Q: What surface does this minibinder cover on its target, the YprB ribonuclease H-like domain-containing protein from Bacteroidota?

The target sequence is: MKLENILFLDIETVPQHPSFFELTPEEKQLFADKTTYQRKETTAEEFYERAGIWAEFGQIVCISVGYFVSVKTQPRAFRLTTFVGEEKNLLTEFSALINRHFSKSYHRLCAHNGKEFDFPYIARRMVIHGLELPGPLQVAGKKPWEVSHLDTMELCI

The 91-residue starting binder is: DAKKKEIEIPAPPRKEEDKDKPVIYEVIFRVPLGDRYVQTIPKVLQVNGEEFFLQLKSKLYKGKPEKENSVRKLSEEEVKEFLEKFKKENQ

Predicted starting complex, target first:
Amino acid sequence: MKLENILFLDIETVPQHPSFFELTPEEKQLFADKTTYQRKETTAEEFYERAGIWAEFGQIVCISVGYFVSVKTQPRAFRLTTFVGEEKNLLTEFSALINRHFSKSYHRLCAHNGKEFDFPYIARRMVIHGLELPGPLQVAGKKPWEVSHLDTMELCI
Amino acid sequence: DAKKKEIEIPAPPRKEEDKDKPVIYEVIFRVPLGDRYVQTIPKVLQVNGEEFFLQLKSKLYKGKPEKENSVRKLSEEEVKEFLEKFKKENQ
């Protein structure tokens, strides 16, 4: 597999609101119910700082991407690009990069634990914003072995 | 209003003394975002003339970045420690 065909990425997420108190009563109950098992003895209020783990309660503040480019004068250069700002806009710009440069069948996305976290998180936030999923992120309903994308754990073993 | 920040990092020249051992380059890239900034630290492993991307991590910090972007080759001790930690975390 050529390195130039791999888009490496990482996302940074935060809770949708600065604190639990800014949630509506309905939102507070939904978060409390959704996180019962994970928070165990921690109150929903105390646990809210971790809300960014769930795409339904969090939001993406940054998508950082890296990829190799072939340059004639040296071994490959590495480009690092960061998408920041309003979530819908950063997702739109990220999708444009994929559609322009990483949309072929031989292209792969790669992130640490990306098949279980980053890729489904990004896809879900795009759906919530009514954005069209680029082909590589259309992984809903697929098993991990049906997804051709890479995890950094797999590259090291 | 989405903003795109980009940096291109040429691969450092490979020295003959490093030909047969793992080398990790740490790249630090900081992007301002209002009253915060994102710091991205990709690590690129180079072994026998091949380049692997081991890890890309980014974090959000309050305030403004005080340091410039950088490229740093990890010492042999740092490489050893990183690879051991990476294997543990990915078991």

A: It covers mainly β-strands, along with neighbouring helices and loops. The binder's first strand pairs backbone to backbone with target Phe78 through Val84, while its other strands and its helix add side-chain contacts. All structures and outcomes here are computed predictions, with no experimental measurements behind them.

Q: Does L54N improve the fit to the target?

A: No, predicted binding is far worse. Leu54, on the binder's fourth strand, only grazes target Thr152 and Cys156, and the mutant cannot be placed reliably. Such light contacts do not explain so large a loss.

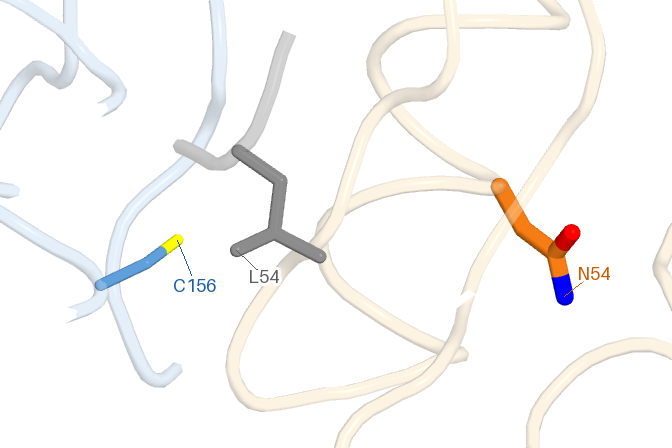
L54N overlaid on the earlier pose, with the old side chain gray, the new one orange and target Cys156 blue. Here and below, any dashes link polar atoms that lie close in one sampled model; the text counts only contacts that most of the models share.

Q: Does S58R give stronger binding than the working design?

A: No, modelled binding weakens greatly. Binder Ser58 hydrogen-bonds to target Asp10 through both backbone and side chain. Arginine might seem a natural partner for aspartate, but no dependable binding arrangement emerges, perhaps because it is too large for the space.

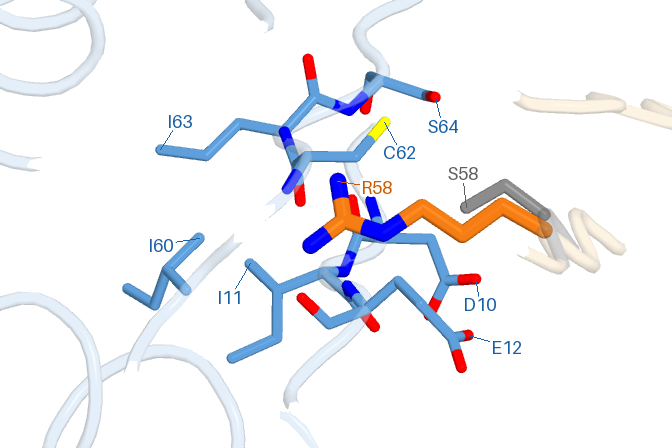
S58R overlaid on the earlier pose, near target Asp10, Glu12, Cys62 and Ser64.

Q: With S58V, is binding tightened or loosened?

A: Loosened, the prediction suggests. Valine keeps the backbone bond to target Asp10 and rests against Asp10, Ile11, Cys62 and Ser64, but loses the side-chain hydrogen bond. Binder Leu60 gains contact with target Val61, while binder Val38 leaves Cys62. The added packing apparently cannot replace the hydroxyl.

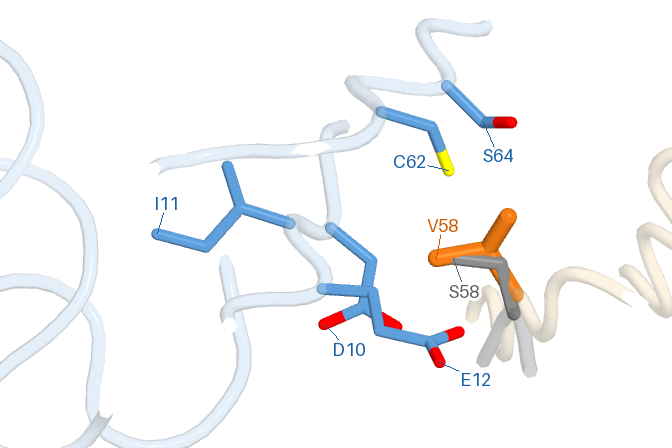
S58V beside target Asp10, Ile11, Cys62 and Ser64.

Q: Does K5M make the interface more complementary?

A: No, predicted binding is essentially unchanged, so Lys5 stays. Both residues bond to target Thr82 through the backbone, which probably explains the tolerance, although some packing shifts elsewhere.

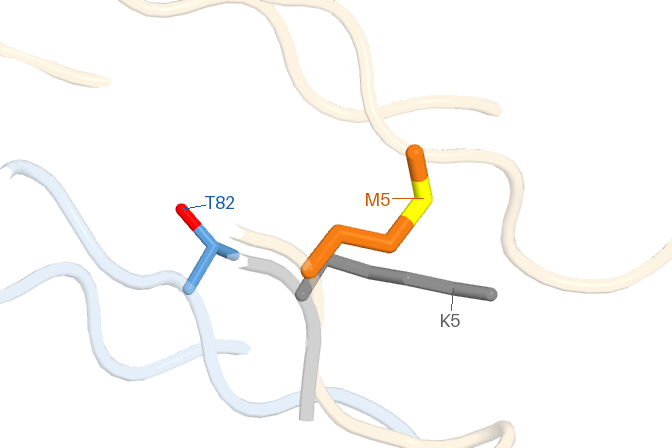
K5M beside target Thr82.

Q: Do E6T, I9W and L56H together strengthen binding?

A: No, computed binding weakens. In the working design, Glu6 forms a salt bridge with target Arg79, Ile9 pairs with the backbone of target Phe78, and Leu56 lies against target Leu9, Ser64 and Val65. The mutant's placement is uncertain, and no single mutation can be blamed.

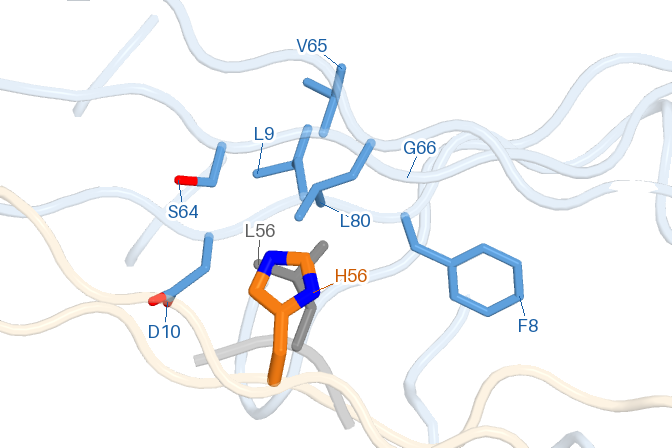
L56H among target Phe8, Leu9, Ser64 and Val65.

Q: Does F53P tighten or loosen binding?

A: It loosens predicted binding considerably. Binder Phe53 meets an aromatic patch of target Phe8, Phe68 and Phe78, and the mutant has no convincing pose. Proline removes both the aromatic ring and a backbone hydrogen-bond donor, so it may disrupt the fourth strand as well as the packing.

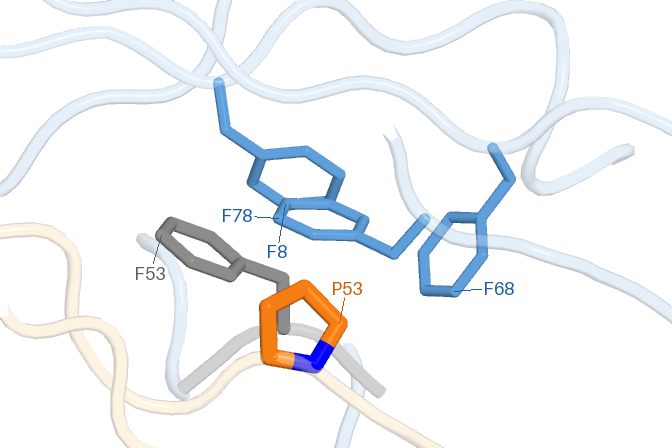
F53P beside target Phe8, Phe68 and Phe78.

Q: Is the fit improved by A2G, F53M and L60F?

A: No, binding is expected to worsen. Binder Ala2 normally rests on the target helix at Asn89 and Leu90, Phe53 meets the aromatic patch, and Leu60 brushes target Glu12 and Val61. The new contacts are uncertain, and the three effects cannot be separated.

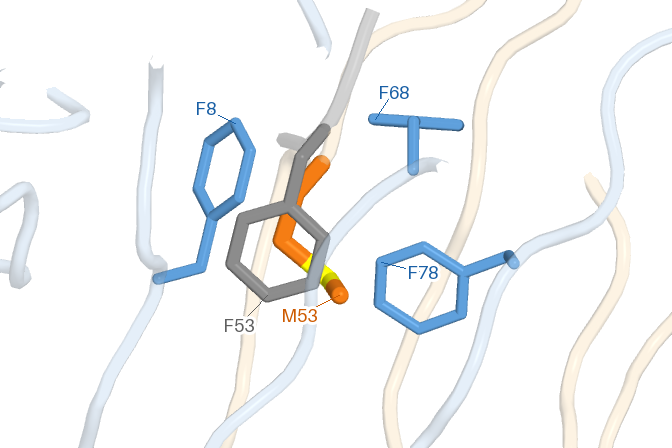
F53M beside target Phe8, Phe68 and Phe78.

Q: Does L56Y alone bring stronger binding?

A: No, predicted binding weakens, and the complex has no reliable arrangement. Leucine fits against target Leu9, Ser64 and Val65, where tyrosine's larger, rigid ring and polar tip may be hard to accommodate.

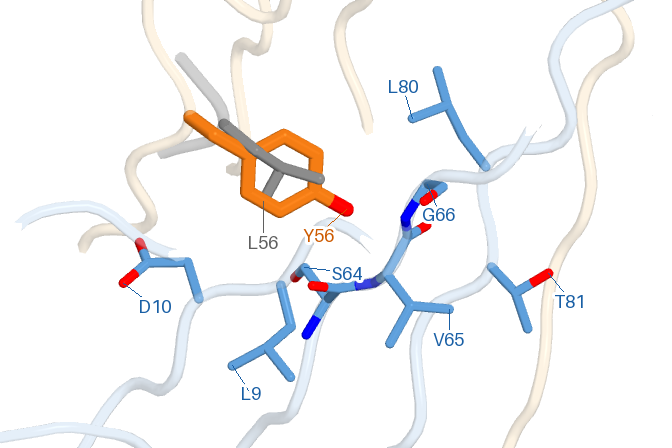
L56Y among target Leu9, Ser64, Val65 and Leu80.

Q: With E8Y, L33Q and L60S, is binding tighter or looser?

A: Looser, by the prediction. The mutations remove the charge that binder Glu8 pairs with target Arg79, and put polar groups where binder Leu33 meets target Val84 and binder Leu60 skims target Glu12 and Val61. Any of these could matter, and the mutant cannot be positioned with confidence.

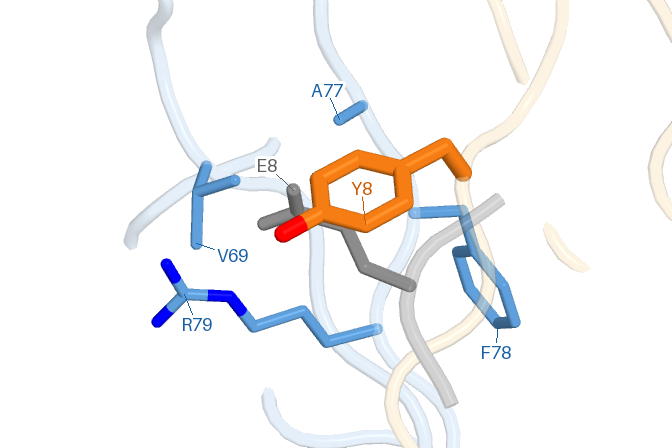
E8Y overlaid on the earlier pose, near target Val69, Ala77, Phe78 and Arg79.

Q: Does F29N improve complementarity?

A: No, modelled binding is about the same, so the starting sequence remains the working design. Asparagine, on the second strand, touches target Leu80 as phenylalanine does. Binder Glu51 gains a salt bridge to target Arg76, possibly offsetting losses that include binder Lys3's backbone bond to target Val84.

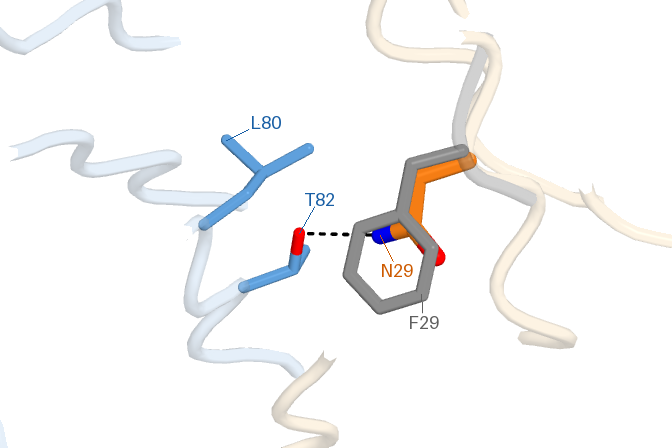
F29N beside target Leu80 and Thr82.

Q: Does E6T by itself give stronger binding?

A: Yes, stronger binding is predicted, and E6T enters the working design. Threonine gives up the salt bridge to target Arg79, but leans against that residue and hydrogen-bonds to target Thr81. Its branched side chain also suits a β-strand, which may help. Elsewhere, binder Ile9, Ala11 and Arg14 gain packing, while Pro42, Phe86 and Asn90 lose some. The earlier setback with E6T therefore probably involves I9W or L56H.

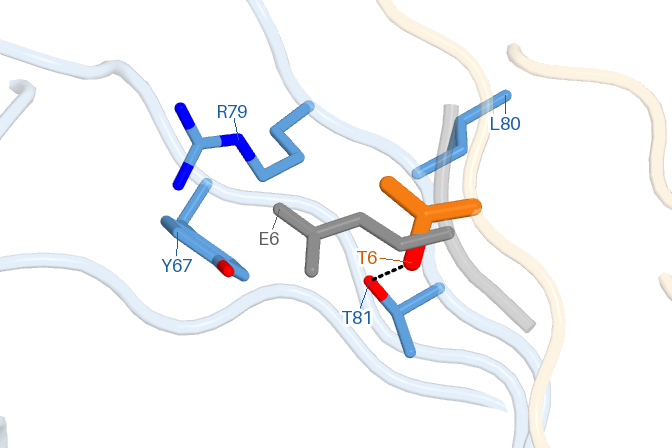
E6T beside target Tyr67, Arg79, Leu80 and Thr81.

Q: With D1M, P42A and F53V, is binding tightened or loosened?

A: Tightened, the prediction indicates, and all three are carried forward. In the E6T design, Phe53 sits against target Leu155 and Ile157, whereas Val53 occupies the aromatic patch. Binder position 42 switches from target Leu80 to Phe78, binder Val44 gains contact with target Phe68, and binder position 1 stays peripheral. Smaller side chains may let the strands settle against the rings, but no mutation is tested alone.

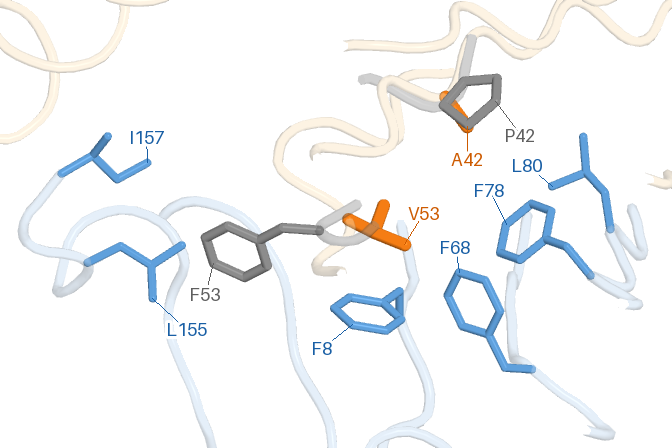
F53V and P42A with target Phe8, Phe68, Phe78, Leu80, Leu155 and Ile157.

Q: Do R14N, L56G and K87I improve the fit?

A: No, predicted binding is much worse, with no trustworthy pose. Binder Arg14 and Lys87 have no consistent target contact, while Leu56 nestles against target Phe8, Leu9 and Val65. Losing that side chain to flexible glycine is the likeliest cause, though this mutant does not isolate it.

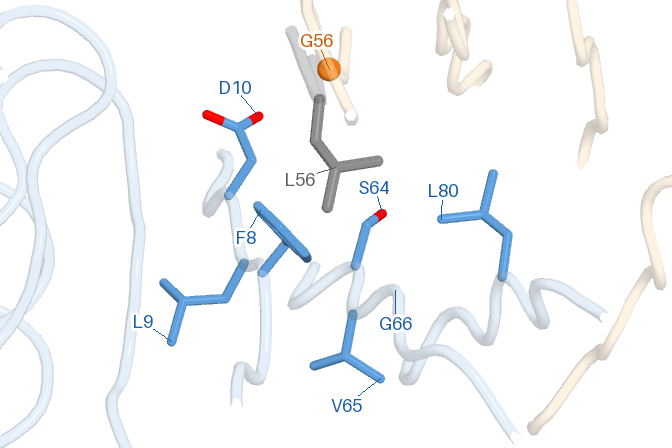
L56G among target Phe8, Leu9, Ser64 and Val65.

Q: Does A11L give stronger binding than the working design?

A: Yes, computed binding strengthens, and the mutation is kept. Ala11, in the loop after the binder's first strand, hardly reaches target Arg76. Leucine lies against target Phe68, Ala77 and Phe78, and its backbone bonds to that of Arg76. It seems to cover more of the aromatic patch while extending the strand pairing.

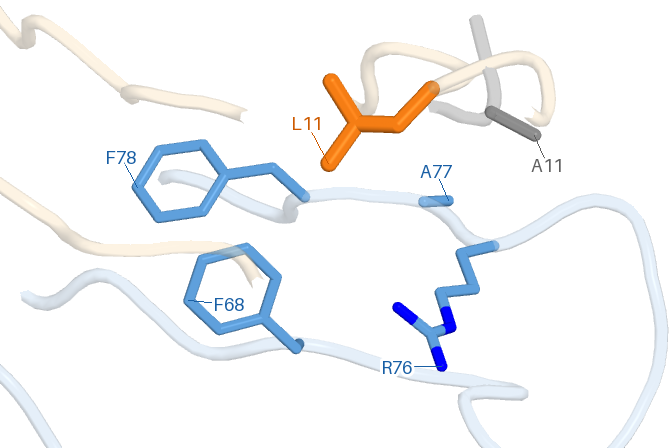
A11L with the old binder overlaid on the new pose, beside target Phe68, Arg76, Ala77 and Phe78.

Q: Do A2L, I7M and A42K tighten or loosen binding?

A: They loosen modelled binding sharply. Binder Leu2 adds contact with target Glu93, but Met7 keeps only the backbone bond to target Leu80, losing isoleucine's packing. Binder Lys42 puts a charged side chain against target Phe78, and binder Leu11 loses target Ala77. The charge and lost packing are plausible causes, though their shares are unknown.

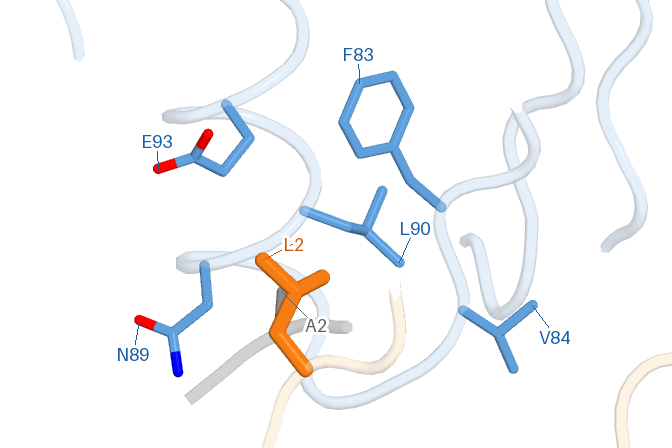
A2L near target Phe83, Asn89, Leu90 and Glu93.

Q: Does F29N improve complementarity in the present working design?

A: No, predicted binding is again about level, and Phe29 stays. Asparagine now trades contact with target Leu80 for a hydrogen bond to target Thr82. Binder Val27 and Ala42 take up packing against Leu80, perhaps compensating, while binder Leu33 loses target Val84.

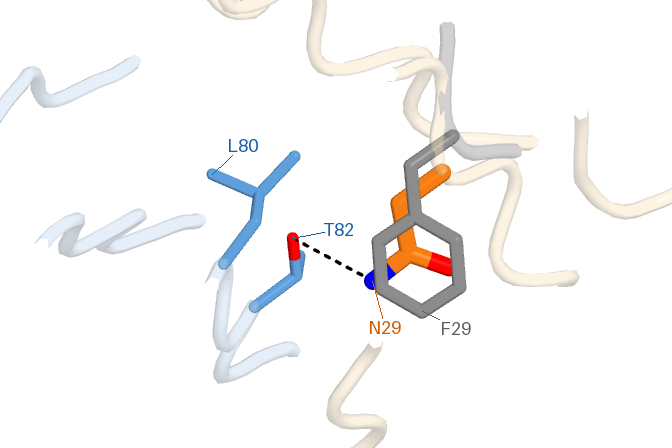
F29N near target Leu80 and Thr82.

Q: Which design comes out best overall?

A: The one carrying D1M, E6T, A11L, P42A and F53V. It has a confidently modelled interface and is predicted to bind far better than the start.

Its sequence is: MAKKKTIEIPLPPRKEEDKDKPVIYEVIFRVPLGDRYVQTIAKVLQVNGEEFVLQLKSKLYKGKPEKENSVRKLSEEEVKEFLEKFKKENQ

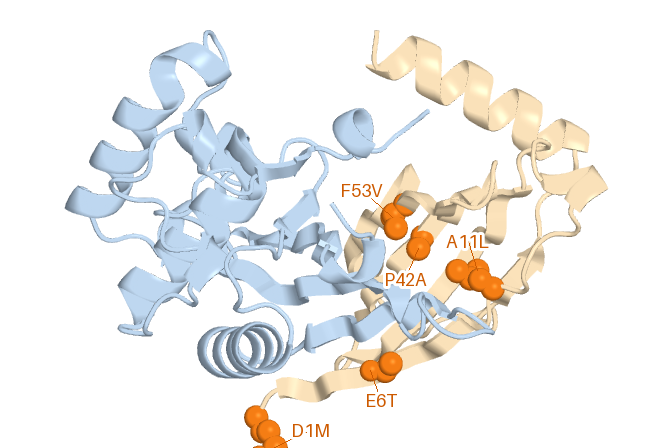
The whole final complex, with the target pale blue, the binder pale orange and side chains that differ from the start as orange spheres.

Q: What does this target want from a binder?

A: The predictions favor backbone pairing from binder Lys3 to Leu11 along target Arg76 to Val84. Within that stretch, they prefer threonine at 6, bonding to target Thr81, and leucine at 11, reaching the aromatic patch. The best design also keeps Ile7 against target Leu80 and Glu8 paired with target Arg79.

Over the aromatic patch, they favor compact nonpolar side chains, binder Ala42 and Val53, though these are supported only in combination. Further along the fourth strand, they favor leucine at 56 and a small hydroxyl-bearing serine at 58, near target Asp10 and Ser64. Binder position 5 tolerates methionine and 29 tolerates asparagine, without gain.

They argue against proline at binder position 53, asparagine at 54, tyrosine at 56, and arginine or valine at 58. Less certainly, because other mutations accompany them, they also disfavor histidine or glycine at 56 and lysine at 42.